The target is a protein from Actinomycetota that contains a tetracycline repressor (TetR) C-terminal domain. Its site is a largely helical surface with flanking loops, where nonpolar side chains lie among polar and charged ones.

Target sequence: MTVDERHVFAALADELIPRAQGMPSASEAEVPTVWLDVALHARPDLIGPLREAIARAGTTAPRDSLEKLNSAHGQLFDALTTATAGAYLLNPDVRRLIGYPGQVPHPLTDDTAEYFDLLEKVVERGEIYRHASG

The starting design is a 78-residue minibinder: SYLPVLESLKFKGNELIIILKLYNKDDEDSDIEEEFTYDKEGVFEDDDEEDDDEKLAKFFMDAASDAFSVMYFIAKKQ

A model of the two together, with the target as the first chain:
Amino acid sequence: MTVDERHVFAALADELIPRAQGMPSASEAEVPTVWLDVALHARPDLIGPLREAIARAGTTAPRDSLEKLNSAHGQLFDALTTATAGAYLLNPDVRRLIGYPGQVPHPLTDDTAEYFDLLEKVVERGEIYRHASG
Amino acid sequence: SYLPVLESLKFKGNELIIILKLYNKDDEDSDIEEEFTYDKEGVFEDDDEEDDDEKLAKFFMDAASDAFSVMYFIAKKQ
């Protein structure tokens, strides 16, 4: 994705996921720059439709562009929303904000400490939980 | 026309809860809102596969795809 494509995408994504209720916008959550690439790696079939949606949107007002994609290009709109919302949920900070109780994100924190804390709680309750550890 | 917008995200137990709202600049009091619930239990039942982040990515993207697809269909009926 080119710098220009990411710029257009960011404007569209921020209309779908604006800053609200203590949650970051798509851009604040690094969706256009970091997490989009992770999402497209998992779903490379979305790359083509996403780039076409971006090209059709161009520099037009992002809300008007989204309405046009939604009404006339449903498959492109679907790819855009899937990539945007999916990438947003891949951000570890977003997952933490929504109450995700699972594994600690590995880029910023050592998972070992968090795993030991979770394991201790499970053992105290008389339950044994399998850990995804290497 | 109406546009699906993310209203709320929540994670309770093993469930991802997505709330989408249909937005229209001329009808800000729209009550067209849907709640979607997705169970992630399948991702954590696997035997310590090395691609756990990729499995989570697929789970999140599948949930988002389903929720937005349903709301897109509802928006077209407005």
């Amino acid at each position: 994705m080119t710098v220009d494509e990411r710029h257009v995408f960011a404007a569209l994504a921020d209309e779908l996921i604006p800053r609200a209720q203590g949650m970051p916008s798509a851009s604040e959550a690094e969706v256009p720059t970091v997490w989009l690439d992770v999402a497209l790696h998992a779903r490379p079939d979305l790359i083509g439709p996403l780039r076409e949606a971006i090209a059709r949107a161009g520099t037009t007002a992002p809300r008007d562009s989204l309405e046009k994609l939604n009404s006339a290009h449903g498959q492109l709109f679907d790819a855009l929303t899937t990539a945007t919302a999916g990438a947003y949920l891949l951000n570890p900070d977003v997952r933490r904000l929504i109450g995700y109780p699972g594994q600690v994100p590995h880029p910023l924190t050592d998972d070992t400490a968090e795993y030991f804390d979770l394991l201790e709680k499970v053992v105290e309750r008389g339950e044994i939980y399998r850990h995804a550890s290497g | 026309s109406y546009l699906p917008v993310l209203e709320s995200l929540k994670f309770k137990g093993n469930e991802l809860i997505i709330i989408l709202k249909l937005y229209n600049k001329d009808d800000e009091d729209s009550d067209i809102e849907e709640e979607f619930t997705y169970d992630k239990e399948g991702v954590f039942e696997d035997d310590d596969e090395e691609d756990d982040d990729e499995k989570l990515a697929k789970f999140f993207m599948d949930a988002a795809s389903d929720a937005f697809s349903v709301m897109y269909f509802i928006a077209k009926k407005q």

All structures and effects on binding here are computed estimates, untested by experiment. Each step edits the parent sequence, meaning the best design so far, and is compared with it.

## Step 1: L16N

L16N pushes predicted binding sharply downward. In the parent, L16 on the binder's second strand rests against target L89, while the variant has no reliable docked structure. A polar amide may suit this nonpolar spot poorly or unsettle the binder's fold. The parent stays.

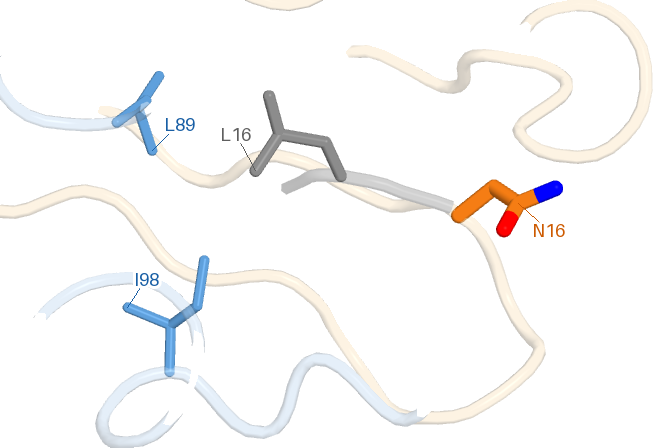
L16N, laid onto the parent's pose near target L89 and I98, with the old side chain gray, the new one orange and target residues blue. Dashes in these pictures mark polar contacts in a single prediction; the text goes by what most predictions agree on, which may be fewer bonds.

## Step 2: S1N and A64I

The variant with S1N and A64I is predicted to bind less strongly than the parent. Binder S1, at the chain's tip, only grazes target E67, whereas A64 in the binder's helix sits against target A85. The variant cannot be placed with confidence. Crowding by isoleucine is plausible, but this step cannot separate the edits. Both are dropped.

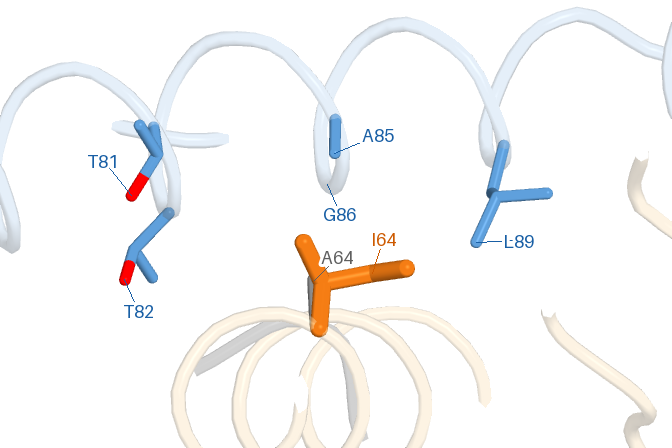
A64I with target T81, T82, A85, G86 and L89.

## Step 3: A64V

On its own, A64V makes a weaker binder in the model. Valine still meets target A85, but the binder shifts, and its F11 picks up target G99. Together with the isoleucine result, this suggests little room for a branched side chain here. Alanine stays.

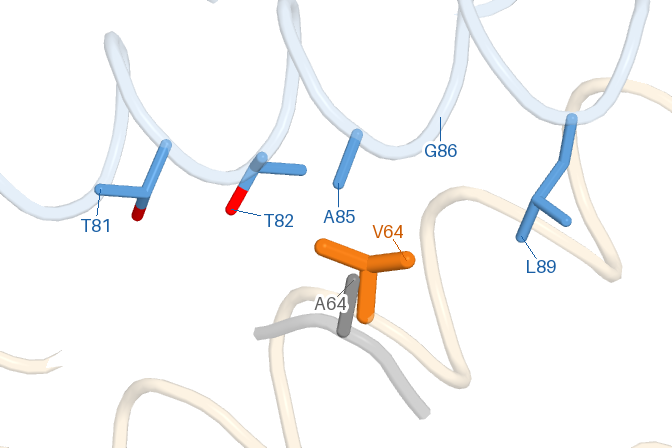
A64V with target T81, T82, A85, G86 and L89.

## Step 4: Y72R

Next comes Y72R, which is predicted to help binding. The tyrosine, late in the binder's helix, lies against target N70, G74 and F77 and hydrogen-bonds to the N70 backbone. Arginine keeps all this, adding another hydrogen bond to N70 and a salt bridge with target D78.

Its long stem and charged tip seem well matched to a ring beside an acid. That apparently outweighs losing binder S69's hydrogen bond to D78 and binder F68's contact with target A85. Y72R enters the parent sequence.

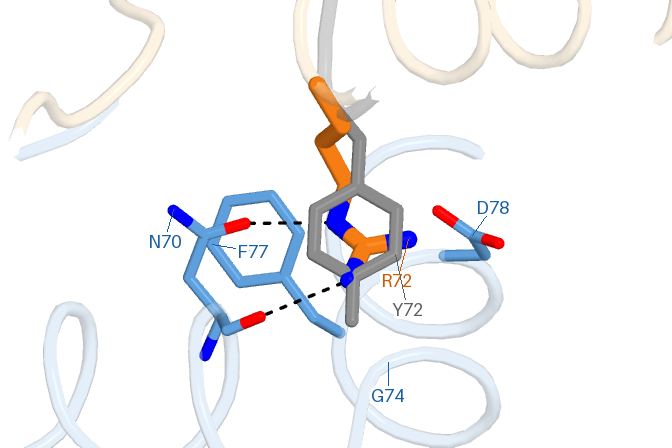
Y72R with target N70, G74, F77 and D78.

## Step 5: F11S and K40V

With F11S and K40V, the modeled binder behaves much like the parent. F11, on its first strand, covers target I98 through P101 and shares a backbone hydrogen bond with I98. Serine only touches I98 and Y100. In a binder loop, V40 keeps lysine's packing on target Y100 but loses its hydrogen bond.

The pose moves and binder Y23 gains a hydrogen bond to target R63, which may compensate. Neither edit is kept.

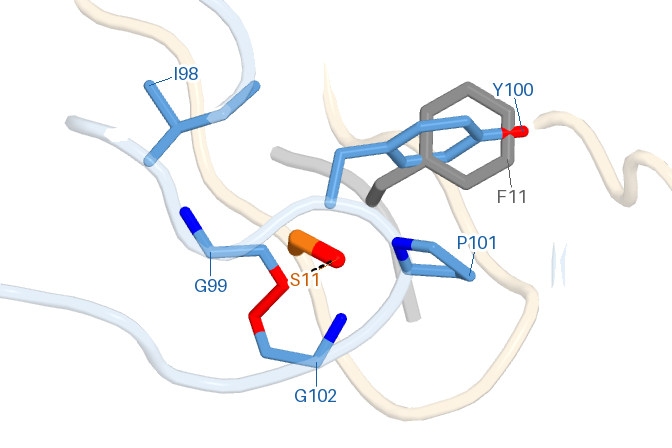
F11S with target I98, G99, Y100, P101 and G102.

## Step 6: L9A

L9A raises predicted binding. Leucine on the first strand presses against target Y88, L89 and I98, while alanine merely brushes M23, L89 and I98. Binder L16 also leaves target L89, but binder E7 settles against target Q21 and binder K25 forms a salt bridge with target D64.

A smaller side chain may let the strands seat more comfortably, so more nonpolar contact need not be better. L9A is carried forward.

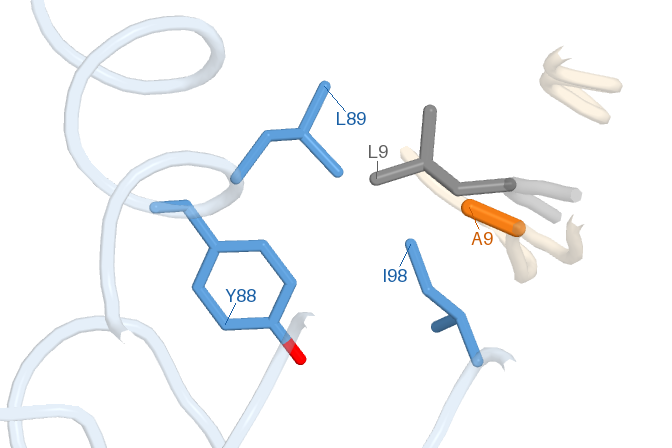
L9A with target Y88, L89 and I98.

## Step 7: F60M and R72V

Combining F60M and R72V gives a variant expected to bind less strongly. The ring of F60, in the binder's helix, spans target L89, L90, R95 and Y100, but methionine reaches only L89. V72 touches target N70 and F77 without arginine's hydrogen bonds or its salt bridge to D78. Either loss could account for the decline, and the parent stays.

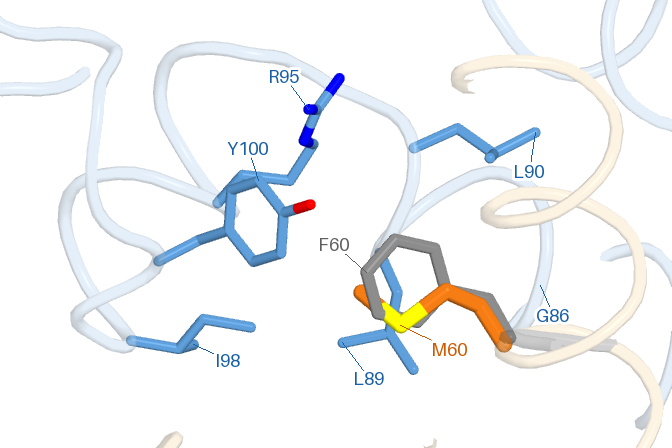
F60M with target G86, L89, L90, R95, I98 and Y100.

## Step 8: M61I

M61I is predicted to be as effective a binder as the parent. Methionine reaches from the binder's helix to target A39, R43, T82 and G86, and isoleucine retains all but T82. Binder S65 gains a hydrogen bond to T82, while binder K25 loses its salt bridge. The spot seems to accept another nonpolar shape, but the edit is not kept.

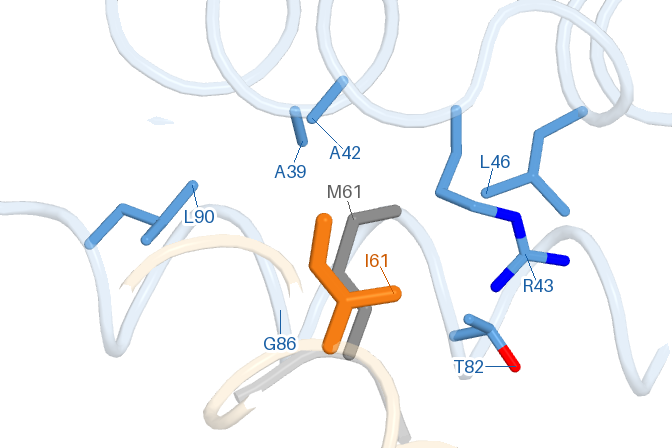
M61I with target A39, A42, R43, L46, T82, G86 and L90.

## Step 9: S8I

Now consider S8I, which leaves computed binding about the same. Serine on the first strand touches target Q21, whereas isoleucine only skims target M23. Binder E7 loses its hold on Q21 and binder K25 its salt bridge, as binder L3 and R72 gain packing. These changes may cancel, and serine stays.

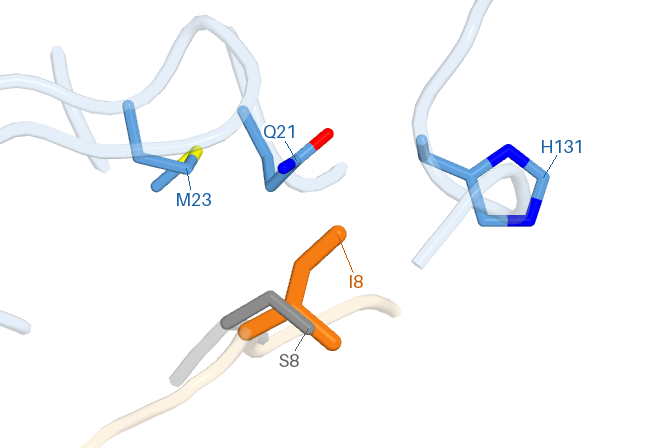
S8I with target Q21, M23 and H131.

## Step 10: D48T and F60Q

The D48T and F60Q variant behaves as a severely compromised binder in the model. Binder loop position 48 has no lasting target contact with either residue. Q60 touches target L89 and hydrogen-bonds to its backbone, but gives up L90, R95 and Y100. The pose shifts, and binder A57 also leaves L90.

Losing the broad ring is the likelier cause, consistent with step 7, although neither step isolates it. Both edits are dropped.

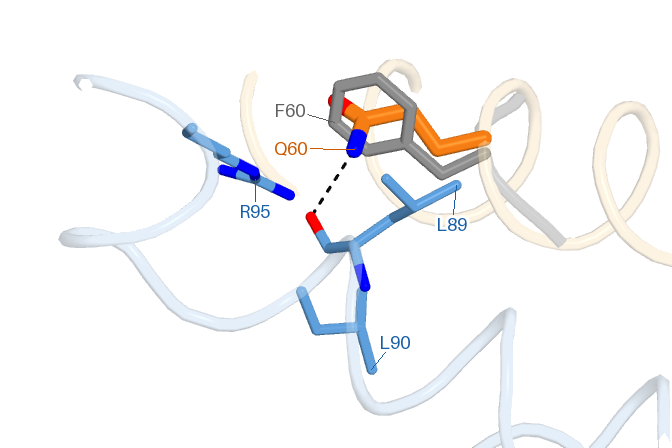
F60Q with target L89, L90 and R95, with the old binder laid onto the new pose.

## Step 11: L56Y

L56Y sends predicted binding downward. Leucine, early in the binder's helix, contacts target R95 and Y100. Tyrosine keeps only Y100 and the binder moves, suggesting that the larger ring fits awkwardly. Leucine stays.

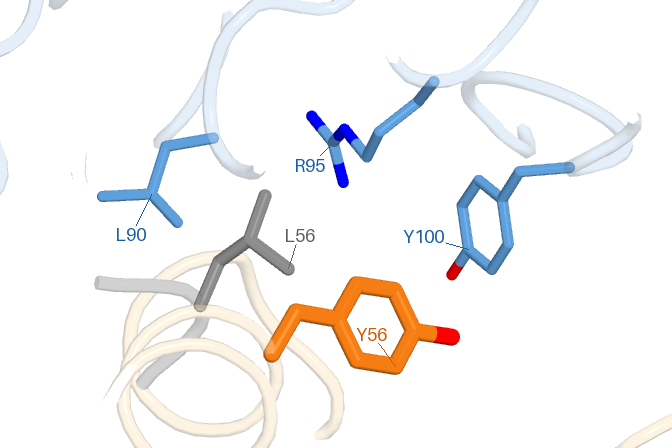
L56Y with target L90, R95 and Y100.

## Step 12: D51S and M61F

Carrying D51S and M61F, the variant is predicted to bind about as strongly as the parent. Binder loop position 51 makes no steady contact before or after. F61 keeps target A39, R43 and G86 and trades T82 for L90. As the pose shifts, binder A57 and F60 lose L90, so the new ring may simply replace their contribution. The parent stays.

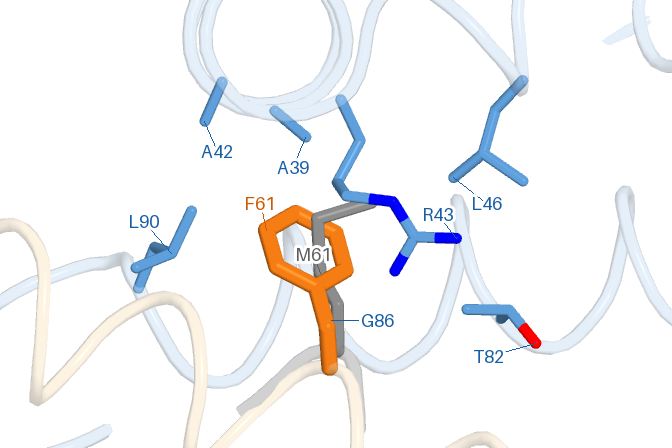
M61F with target A39, A42, R43, L46, T82, G86 and L90.

## Step 13: M61H

M61H also yields an equally effective binder in the calculations. Histidine packs against target A39, R43 and T82, loses G86, and hydrogen-bonds to the backbone at A39 and T82. This binder position evidently accommodates branched, aromatic and polar side chains without favoring any. Methionine stays.

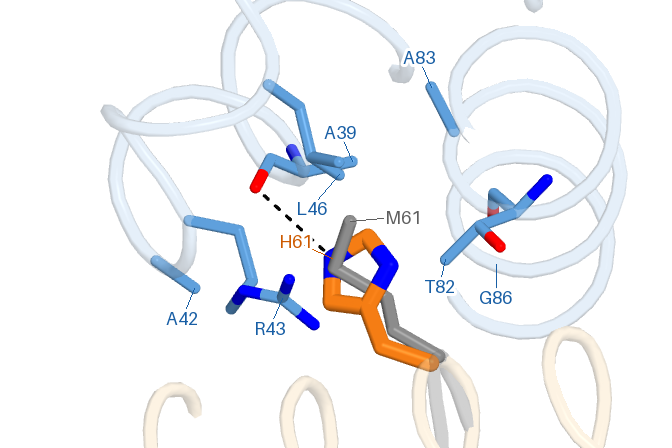
M61H with target A39, A42, R43, L46, T82, A83 and G86, with the old binder laid onto the new pose.

## Step 14: P4L

Take P4L next, which is predicted to hurt binding. Both residues touch target F77 from the binder's first strand. With leucine, however, the pose shifts: binder L3 leaves target L66 and N70 for R63, and binder Y2 loses its backbone hydrogen bond to N70. Proline's rigidity probably helps position its neighbors, and it stays.

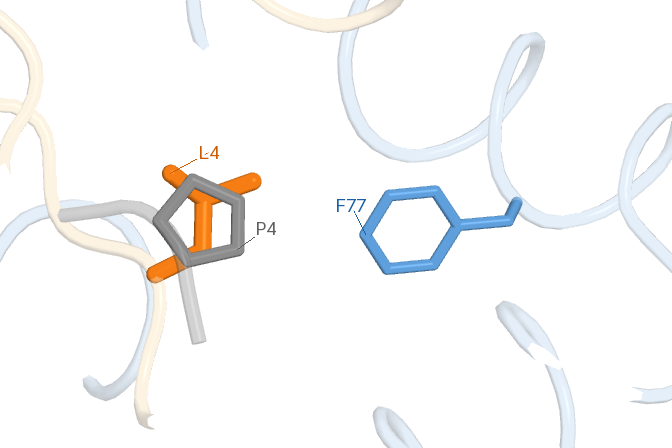
P4L with target F77, with the old binder laid onto the new pose.

## Step 15: E7D

Variant E7D behaves like the parent in the model. The shorter acid on the first strand still touches target Q21 but no longer hydrogen-bonds to it, so that bond seems to matter little. The edit is not kept.

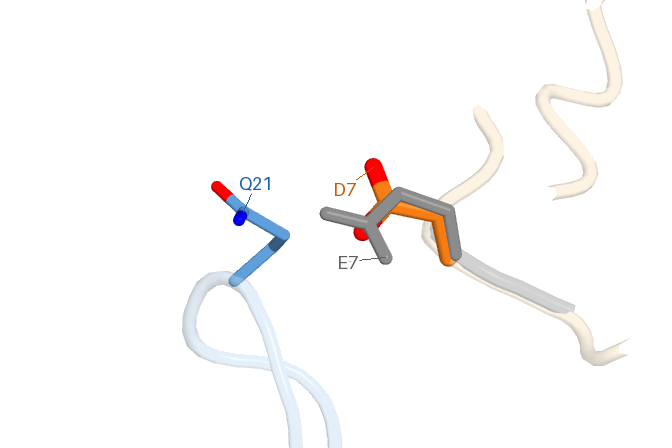
E7D with target Q21.

## Step 16: S1N

Alone, S1N hardly moves predicted binding. Asparagine grazes target E67 just as serine does, and binder L3 gains contact with target R63. Although the parent has since changed, this points to A64I as the problem in step 2. Serine stays.

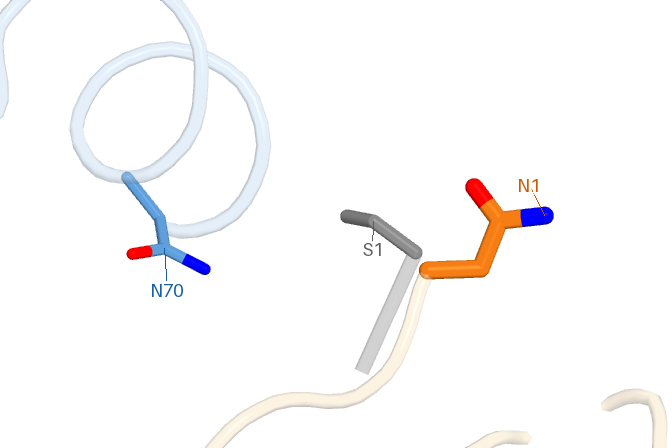
S1N with target N70.

## Step 17: E35H and K55E

With E35H and K55E, the variant is expected to bind more strongly than the parent. Neither binder position, 35 on the third strand or 55 in the helix, holds a steady target contact before or after. Binder A9 gains packing on target I98, and binder Y2 loses its hydrogen bond to target N70.

The contacts do not explain the gain. An effect on the binder's charge or fold is possible, and neither edit can be credited alone. Both enter the parent sequence.

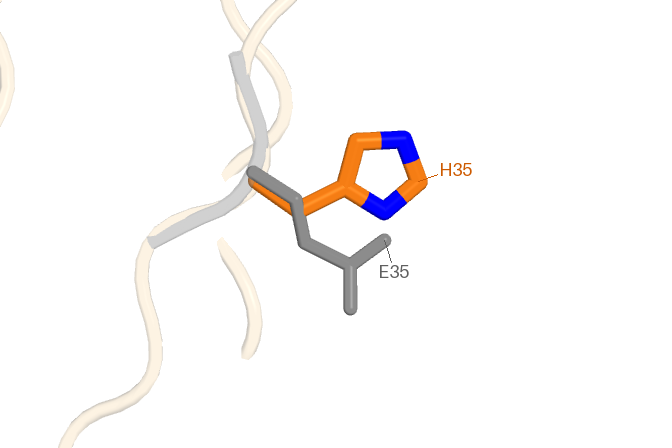
E35H, with no target residue close enough to be drawn.

## Step 18: S65G

S65G is predicted to match the parent as a binder. Removing this helix side chain nearly abolishes its contact with target T82. The pose shifts, bringing binder E54, F60 and R72 against target A42, G86 and N70 respectively, which may make up the difference. Serine stays.

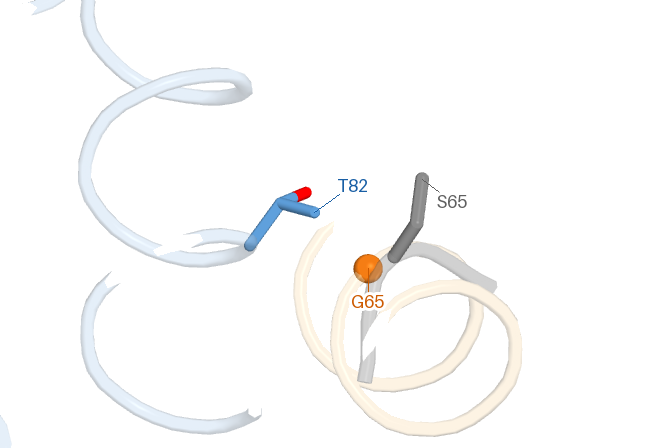
S65G with target T82.

## Step 19: V5K

Turn to V5K, which lowers predicted binding. Valine on the first strand rests on target P18. Lysine keeps that contact and adds a salt bridge with target E15, but the pose shifts. The new charge pair may not repay the loss of a compact, strand-favoring residue. Valine stays.

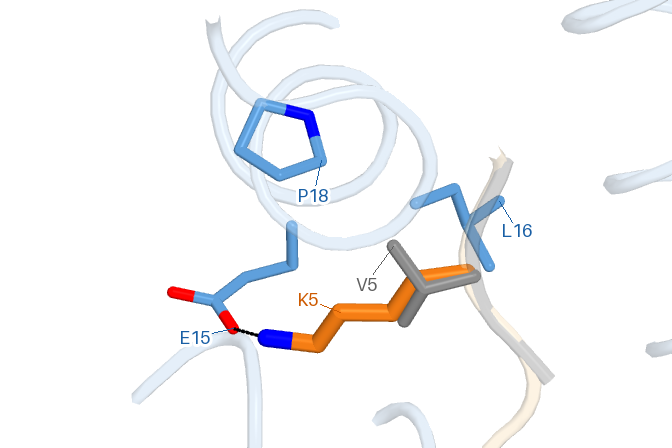
V5K with target E15, L16 and P18.

## What this target wants from a binder

The best design carries L9A, E35H, K55E and Y72R. It has a confidently modeled interface and is predicted to bind far better than the start.

Final sequence: SYLPVLESAKFKGNELIIILKLYNKDDEDSDIEEHFTYDKEGVFEDDDEEDDDEELAKFFMDAASDAFSVMRFIAKKQ

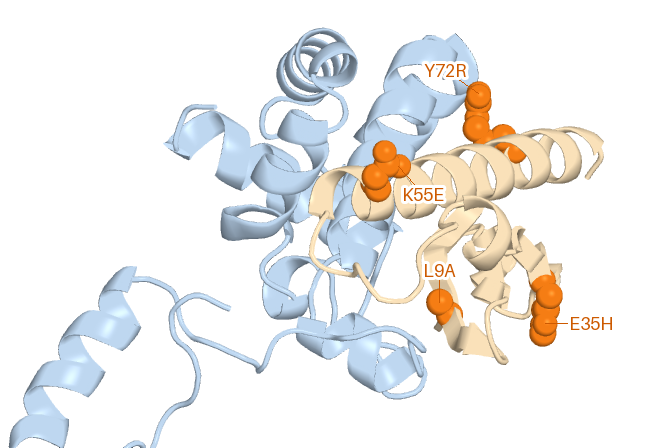
The final complex, with the target pale blue, the binder pale orange and side chains that differ from the start as orange spheres.

Along the binder's helix, the predictions favor leucine at 56 against target Y100, a broad aromatic ring at 60 over target L89, L90 and R95, and a small alanine at 64 facing target A85. At 72 they favor arginine, which lies on target F77 while bonding to N70 and D78.

On the strands, they favor proline at 4, valine at 5, alanine over leucine at 9, and leucine over asparagine at 16. Binder L6 and F11 form backbone hydrogen bonds with target L16 and I98, though the latter bond appears dispensable. Binder H35 and E55 are favored as a pair for unexplained reasons, while positions 1, 7, 8, 61 and 65 tolerate the edits tried.

The predictions argue against extra bulk at binder positions 56 and 64, a polar residue at 16 and, less certainly, removing the ring at 60. They also caution against adding a salt bridge at the expense of the existing fit.